The target is a phosphate signaling complex PhoU family protein from Bacillota.

Target sequence: MVNNSLDISIDTLKEQTVLMMEKCEEAIEKSVTCMIEKDLEGARKVVEDDEEINKLREEIRDKSIELIVLKQPMARDLRFIYSLGNISIELERIGDYAANIAREMLKIGGEAYIKELIDIPKMAKECKSMMSQLEKL

Starting minibinder sequence: MNRLEKLLIFALLHIEIRYLLVMFKFAELLVDDEEEIEKIKKVKELIKKAIKIFEEMEREEDFDDEDIEELRELIREAIPEFVESLKKIREE

A model of the two together, with the target as the first chain:
């Protein structure tokens, strides 16, 4: 039995997950840039914007539960919906750690010693590249 | 390496490990082929090792440069395998 309503709802979850990935990518880039440039206002914005990531996780979780309860999806679709819920949890943790970088800058007040920066920007660039490749799926 | 650098590297390692978990979960959803399943199992074991080391570092709250480098090597080993597998899936 084909369920086009379920397929549309699953596509919506995919789009919300991609949006969450995009916001995580932005948070990672901004948190590291703000730390390097000692941009206190930028760091505060990274911390504030983390609420959008948290909201997306809640929306994805709520939608996933709703779909499972109301549509009773079959095995393949059930695994997919459940996995997107789990992915959103990991993305929220990614956002949390990006915000923590910004919070550490705020605690130190921008006078932080950042002499050995080569590895940190390189690692941040790798994280962004990985996230961007997933978004193109 | 000073305390601030260790904290920043640790936060970025958190991010990389969680990103690998996301990649793994997507790969599980996209893979039908038994040969690709074997590649995914290999990466899953690397991720499990990384998570275990990371949780021990987090629990102890005391970590050194060797712990950080061990984690980075595991992550570097896993990333190229995922990127190649995901590119092949996209080309299909």
């Amino acid at each position: 039995m084909v369920n086009n309503s379920l397929d549309i709802s699953i596509d919506t979850l995919k789009e919300q997950t991609v949006l969450m990935m995009e916001k995580c990518e932005e948070a990672i880039e901004k948190s590291v840039t703000c730390m390097i440039e000692k941009d206190l206002e930028g760091a505060r914005k990274v911390v504030e914007d983390d609420e959008e990531i948290n909201k997306l996780r809640e929306e994805i979780r709520d939608k996933s539960i709703e779909l499972i309860v109301l549509k009773q999806p079959m095995a393949r679709d059930l695994r997919f919906i459940y996995s997107l819920g789990n992915i959103s949890i990991e993305l929220e943790r990614i956002g949390d750690y990006a915000a923590n970088i910004a919070r550490e800058m705020l605690k130190i007040g921008g006078e932080a010693y950042i002499k050995e920066l080569i590895d940190i920007p390189k690692m941040a660039k790798e994280c962004k590249s990985m996230m961007s490749q997933l978004e193109k799926l | 390496m000073n305390r601030l650098e260790k904290l920043l590297i640790f936060a970025l390692l958190h991010i990389e490990i969680r990103y690998l978990l996301v990649m793994f979960k997507f790969a599980e959803l996209l893979v039908d082929d038994e040969e690709e399943i074997e590649k995914i199992k290999k990466v899953k074991e690397l991720i499990k090792k990384a998570i275990k080391i990371f949780e021990e570092m987090e629990r102890e709250e005391d970590f050194d440069d060797e712990d950080i480098e061990e984690l980075r090597e595991l992550i570097r080993e896993a990333i190229p395998e995922f990127v190649e597998s995901l590119k092949k899936i996209r080309e299909e």

All structures and mutational effects described here come from computation, and none has been measured in an experiment.

## Round 1: L4M+Y19H+V22M+K25N

In the binder's first helix, Leu4 touches target Ile108 and Tyr113, Tyr19 and Val22 cover a patch including target Ile87, Ile94 and Met130, and Lys25 meets target Asn86 and Ile87. The combination is computed to be unfavorable and is dropped. No reliable binding pose emerges, so contacts cannot identify the cause.

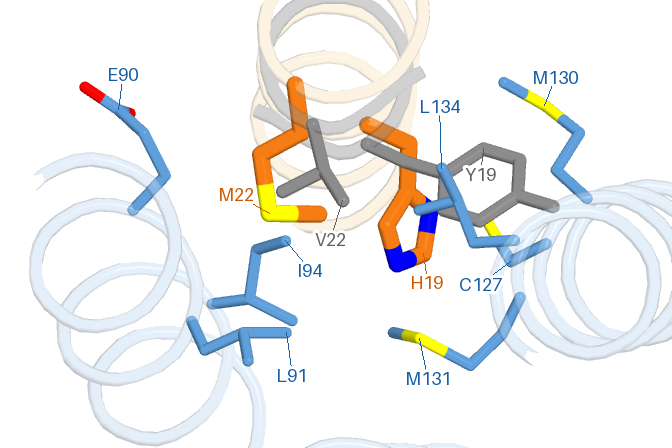
Y19H and V22M near target Glu90, Ile94, Met130 and Leu134, with old side chains gray, new ones orange and target residues blue. Here and below, any dashes link polar atoms that lie close in one sampled model; the text counts only contacts that most of the models share.

## Round 2: M23I

Binder Met23, in helix 1, rests on target Met130 and Leu134. Isoleucine is predicted to be harmless, but the parent stays. The branched side chain reaches the same partners, suggesting that either hydrophobic shape serves here.

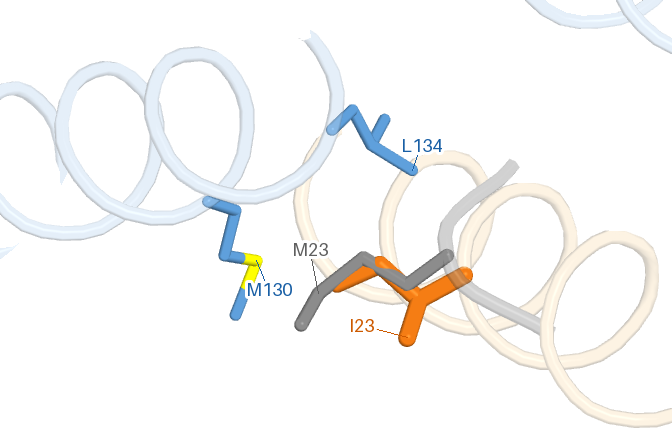
M23I beside target Met130 and Leu134.

## Round 3: R90Q

Near the end of helix 3, binder Arg90 lies against target Lys136 and Leu137. The mutant matches the parent in silico and is not kept. Gln90 trades that packing for a hydrogen bond to the backbone of target Lys136, apparently an even exchange.

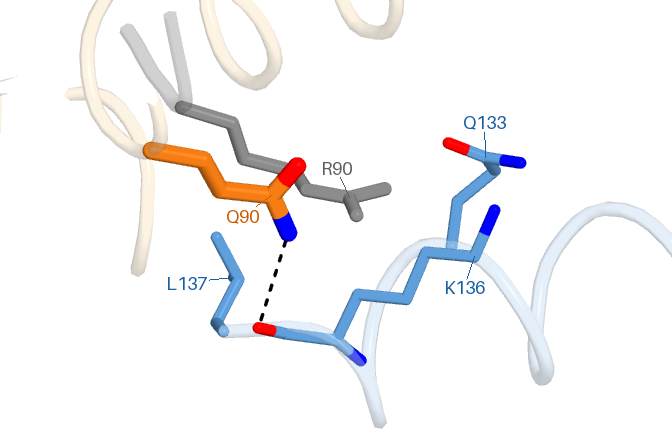
R90Q with target Gln133, Lys136 and Leu137.

## Round 4: L4K+L13Y+I15V+E16M

Along binder helix 1, Leu4 contacts target Ile108 and Tyr113, Leu13 target Met123, and Ile15 target Ile28, Ile94, Tyr97 and Cys127. Binder Glu16 also touches Cys127, close to the like charge of target Glu126.

The variant is predicted to bind far more tightly and becomes the parent. In a shifted pose, Lys4 keeps target Ile108, Tyr13 reaches target Ile120, Val15 retains target Ile28 and Tyr97, and Met16 meets target Ile28 and Met123. Binder Tyr19 moves from target Met130 toward Met21 and Glu25. Replacing a repelled carboxylate with a nonpolar chain plausibly helps, although no mutation is tested separately.

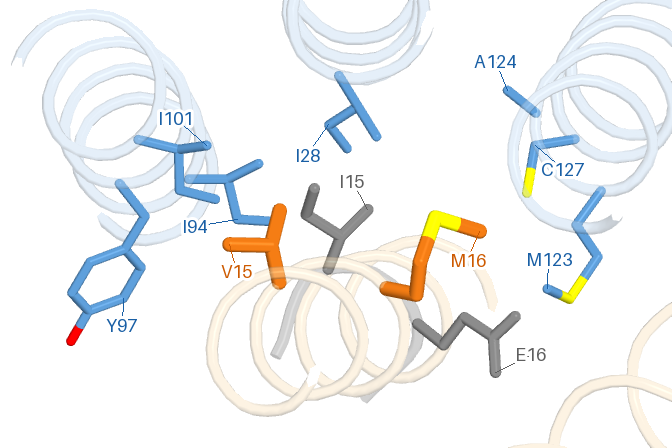
I15V and E16M among target Ile28, Tyr97, Met123 and Cys127.

## Round 5: Y19F

Binder Tyr19 now sits among target Met21, Glu25, Ile28, Leu91, Ile94 and Cys127, hydrogen-bonding to the Met21 backbone. Phenylalanine outperforms it in silico and is carried forward. The ring keeps these neighbors and adds target Cys24. In so nonpolar a pocket, the hydrogen bond probably does not repay the cost of stripping water from a hydroxyl.

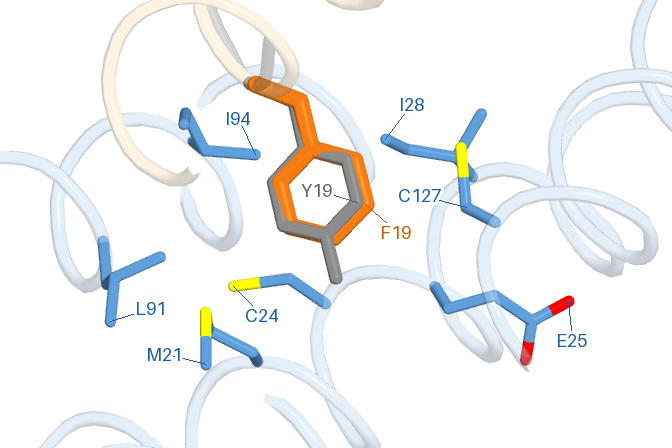
Y19F surrounded by target Met21, Cys24, Ile28, Leu91 and Ile94.

## Round 6: L20Y+V22E+R72V

Binder Leu20 touches target Met130, Val22 lies on target Glu90, Leu91 and Ile94, and Arg72 in helix 3 forms salt bridges with target Glu116 and Asp119. The set is computed to be highly unfavorable and is discarded. Tyr20 meets target Cys127, Val72 has no lasting partner, and Glu22 sits near target Glu90. Added repulsion and lost ion pairs may both contribute.

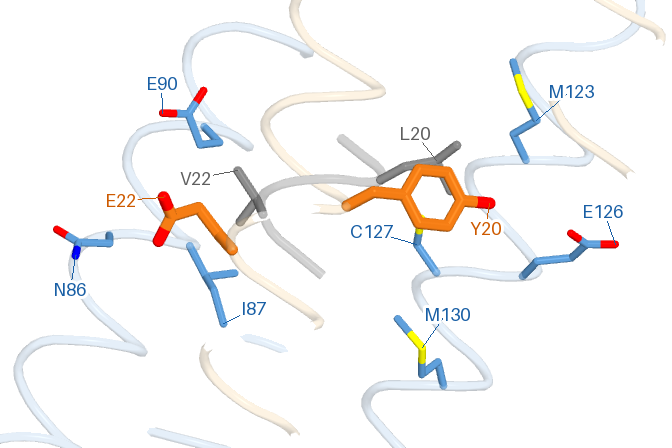
V22E and L20Y with target Ile87, Glu90, Cys127 and Met130.

## Round 7: F82N

Phe82, on binder helix 3, leans against target Met130. With asparagine there, the design is predicted to bind more weakly, so phenylalanine stays. Asn82 makes no persistent target contact, probably because a short polar amide cannot replace an aromatic face against methionine.

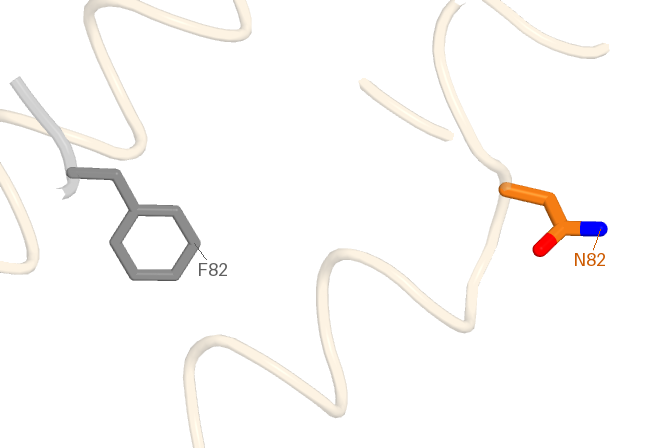
F82N, with the old binder laid onto the new pose and no target residue near enough to draw.

## Round 8: L12E+F26K+F82L

Binder Leu12 nestles among target Val32, Ile101, Leu117 and Ile120. Phe26 fills a site including target Met21, Leu84, Ile87 and Leu134, while Phe82 touches target Met130. The mutant underperforms severely in silico and is dropped. It yields no dependable pose, but placing charges in two hydrophobic sites is a likely cause.

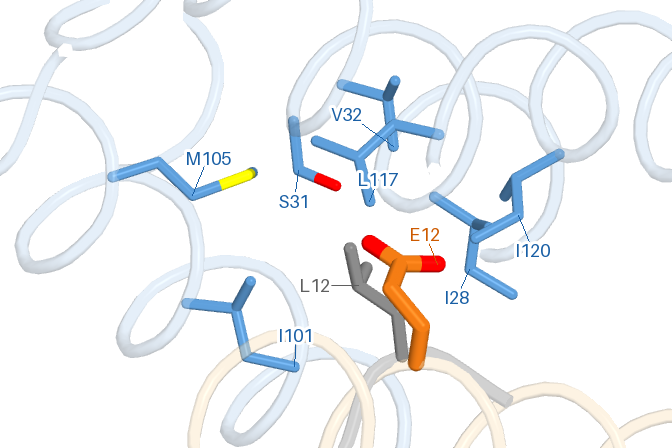
L12E, laid onto the earlier design's pose, near target Val32, Ile101, Leu117 and Ile120.

## Round 9: E5K+K25I+F26L

In binder helix 1, Glu5 grazes target Tyr113, Lys25 pairs with target Glu90, and Phe26 occupies its hydrophobic site. These mutations are predicted to be very harmful, and the parent stands. Lys5 hydrogen-bonds to the backbone of target Tyr113, but Ile25 cannot form the salt bridge, and Leu26 loses target Thr17, Val18 and Leu84. Those losses presumably outweigh the gain.

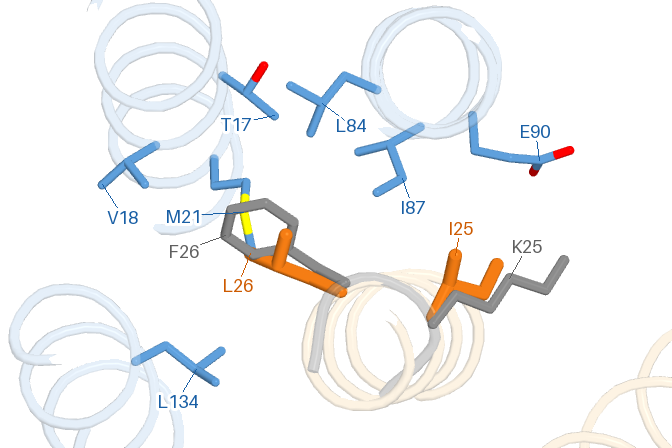
F26L and K25I with target Thr17, Val18, Leu84, Ile87 and Glu90.

## Round 10: A11I+R76K+K87T

Binder Ala11 faces target Ile101; in helix 3, Arg76 pairs with target Asp119 and Lys87 touches target Gln133. The variant underperforms in silico and is set aside. Ile11 gains no partner, Lys76 only brushes Asp119, and Thr87 disengages. Looser helix 3 contact may matter, but the individual effects are unresolved.

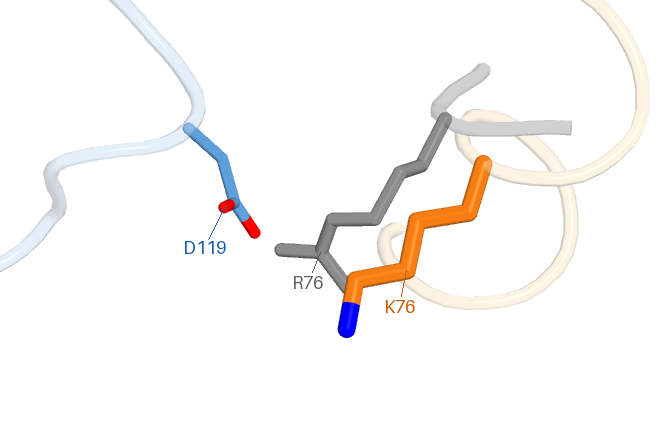
R76K near target Asp119, with the old binder laid onto the new pose.

## Round 11: V15I+R18Q+L30Y+R76A

Binder Val15 contacts target Ile28 and Tyr97, Arg18 target Ile94, and Leu30 target Lys14, Leu134 and Leu137, while Arg76 pairs with target Asp119. Weaker binding is predicted, and the parent is retained. Ile15 adds target Ala98 and Ile101, and Gln18 keeps Ile94, but Tyr30 holds only Leu137 and Ala76 loses contact. Extra packing at one position evidently need not improve the whole.

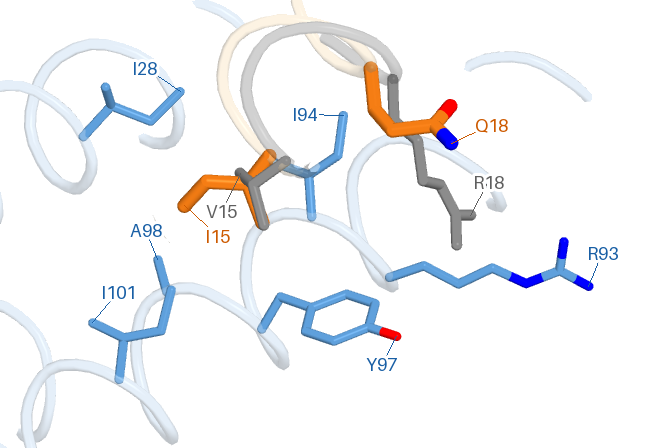
V15I and R18Q with target Ile28, Ile94, Tyr97, Ala98 and Ile101.

## Round 12: K4R

Lys4, near the binder's amino terminus, touches target Ile108. Arginine is computed to be neutral and is not adopted. It makes the same contact, as might be expected of another long, basic side chain.

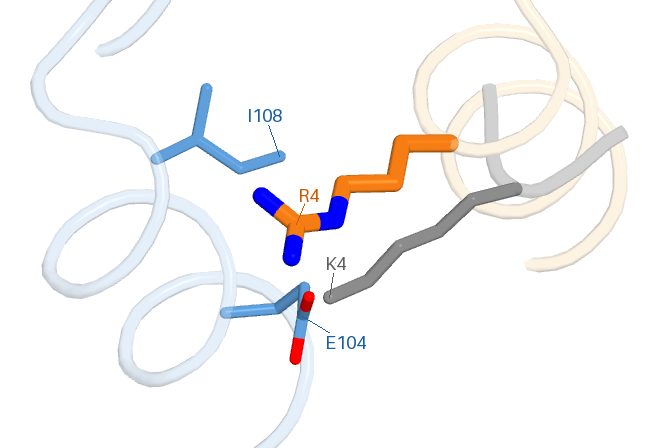
K4R beside target Glu104 and Ile108.

## Round 13: K25A+F82L+R90K

Binder Lys25 pairs with target Glu90, Phe82 rests on target Met130, and Arg90 hydrogen-bonds to target Gln133. The mutant is predicted to bind much more weakly and is discarded. As the pose shifts, Ala25 meets target Ile87, Leu82 loses Met130, and Lys90 bonds to the backbone of target Lys136. Losing the Glu90 salt bridge is a feature shared with round 9, though neither round isolates it.

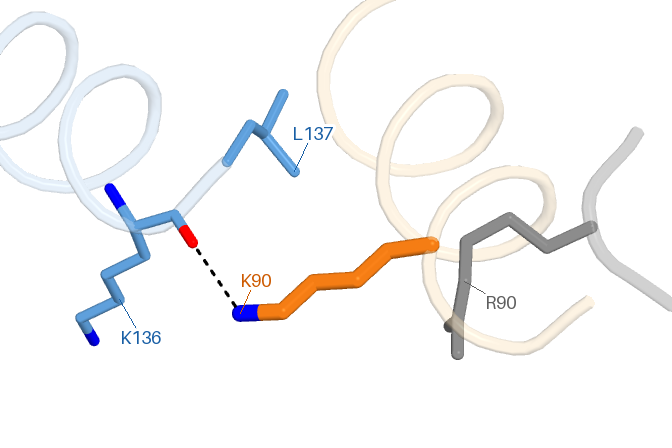
R90K near target Lys136 and Leu137, with the old binder laid onto the new pose.

## Round 14: V83L

Val83, in binder helix 3, contacts target Ser129 and Met130. Leucine performs about as well in silico, leaving the parent unchanged. It touches the same residues, so the added bulk seems to offer little.

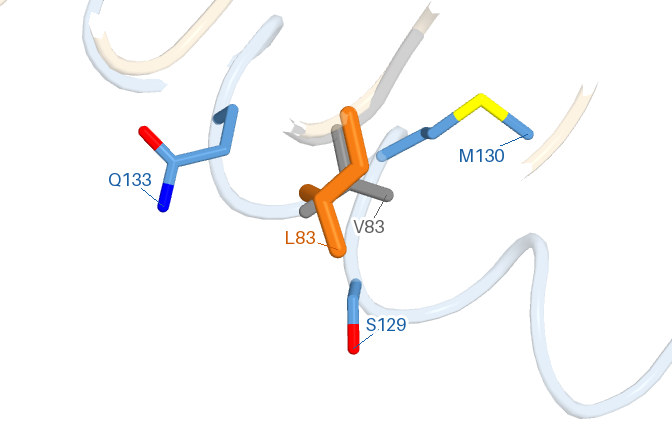
V83L with target Ser129, Met130 and Gln133.

## Round 15: L7M+R18K+V83K

Binder Leu7 has no regular target partner, Arg18 lies on target Ile94, and Val83 touches target Ser129 and Met130. Together the mutations are predicted to be helpful, giving a new parent. Met7 remains unengaged and Lys18 keeps Ile94. Lys83 runs along target Glu126 and Met130, hydrogen-bonds to the Glu126 backbone, and bonds through its own backbone to target Gln133. This mix of packing and polar contact could explain the gain, but its share is untested.

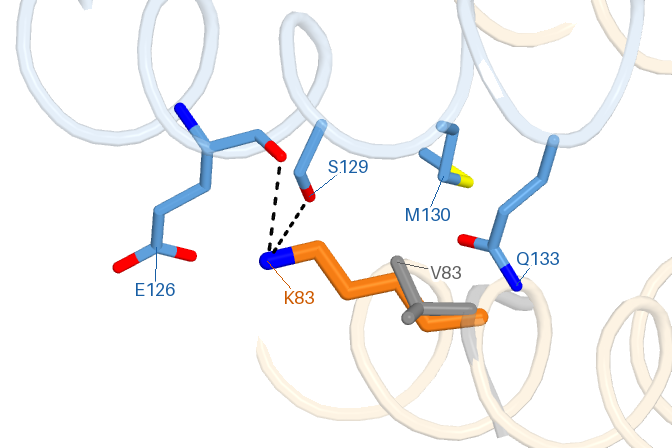
V83K with target Glu126, Ser129, Met130 and Gln133.

## Round 16: R76A

Binder Arg76 forms a salt bridge with target Asp119 and touches target Met123. Truncation to alanine is predicted to be harmless, though it is not carried forward. Ala76 merely skims Met123, so this ion pair appears dispensable. That argues against blaming position 76 alone for rounds 10 and 11, although their parent differs.

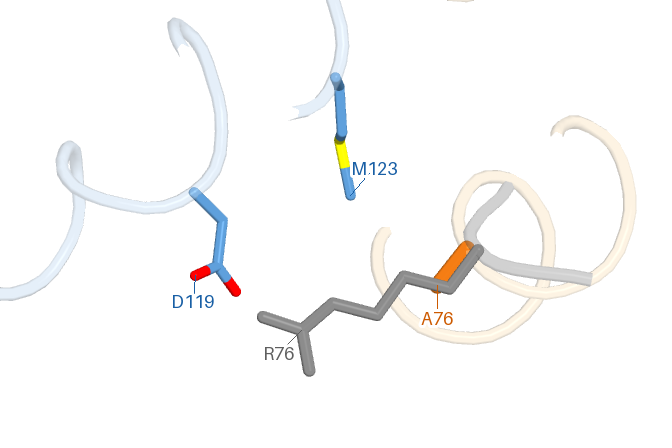
R76A beside target Asp119 and Met123.

## Round 17: F82N

In the current parent, binder Phe82 still lies against target Met130. Asparagine is again computed to be unfavorable and is rejected. Asn82 has no stable target partner, and binder Lys83 and Leu86 lose target Met130 and Leu134, respectively. The ring may help seat this stretch of helix 3.

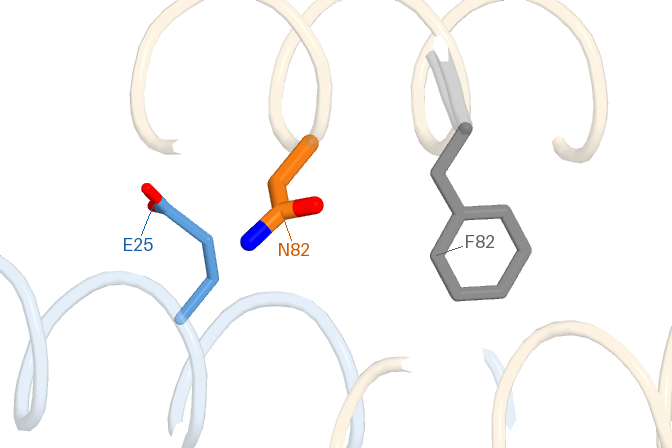
F82N with target Glu25, the old binder laid onto the new pose.

## Round 18: L12I+F82L+R90E

Binder Leu12 touches target Ile101, Glu116 and Ile120, Phe82 meets target Met130, and Arg90 lies near the like charge of target Lys136. Predicted binding is essentially unchanged, and the parent stays. Ile12 remains in its hydrophobic site, Leu82 keeps Met130 this time, and Glu90 forms a salt bridge with Lys136. Preserved nonpolar packing may explain the tolerance, or opposing effects may cancel.

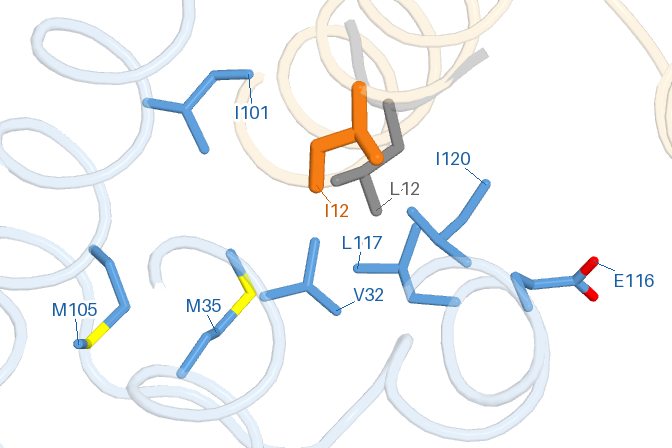
L12I among target Val32, Ile101, Leu117 and Ile120.

## Round 19: I9F+K18R+M23Q+D32L

Binder Ile9 contacts target Ile114 and Glu116, Lys18 target Ile94, and Met23 target Cys127 and Met130. Asp32, in a binder loop, grazes target Arg76. The variant underperforms by a wide margin in silico and is dropped.

Phe9 reaches target Met35, Lys115, Leu117 and Ile120, Arg18 keeps Ile94, Gln23 moves to target Leu134, and Leu32 brushes target Leu137. Binder Phe19 and Phe26 also lose some packing. Bulk at position 9 or polarity at position 23 may disturb the fit of helix 1.

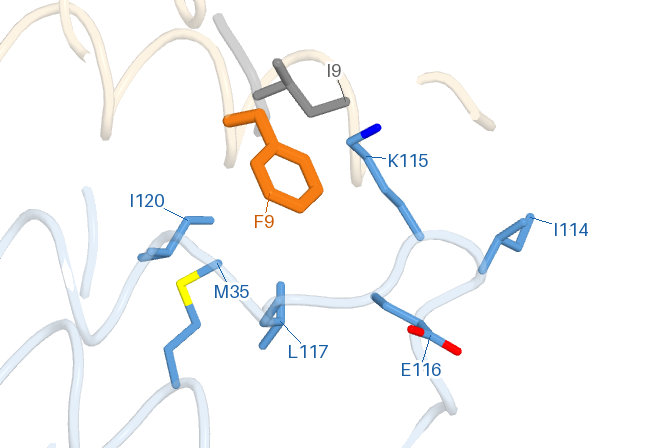
I9F with target Met35, Ile114, Lys115, Leu117 and Ile120.

## The final design and the target's preferences

The best design comes from round 15 and carries L4K+L7M+L13Y+I15V+E16M+R18K+Y19F+V83K. It is predicted to bind far more tightly than the starting minibinder, with a confidently modelled interface.

Final sequence: MNRKEKMLIFALYHVMIKFLLVMFKFAELLVDDEEEIEKIKKVKELIKKAIKIFEEMEREEDFDDEDIEELRELIREAIPEFKESLKKIREE

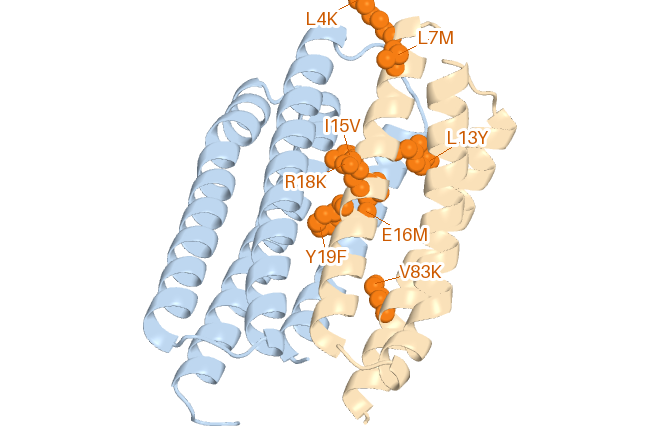
The final complex, with the target pale blue, the binder pale orange and side chains that differ from the start as orange spheres.

The predictions favor a continuous hydrophobic face on binder helix 1, built from Leu12, Val15, Met16, Phe19, Val22, Met23 and Phe26. The clearest preference is for phenylalanine over tyrosine at position 19, in the pocket around target Met21, Ile28 and Leu91. Combined mutations also suggest keeping a large aromatic ring at position 26 and a lysine at position 25, opposite target Glu90.

On helix 3, they favor a nonpolar residue at position 82 that reaches target Met130. Lys83, which offers both packing and hydrogen bonding, belongs to a favorable combination. Binder positions 76 and 90 appear more permissive, and position 4 accepts either lysine or arginine.

The computed results discourage asparagine at position 82 and, less directly, charges in the hydrophobic sites of positions 12 and 26. They also suggest avoiding acidic side chains at positions 16 and 22, where these can approach target Glu126 and Glu90.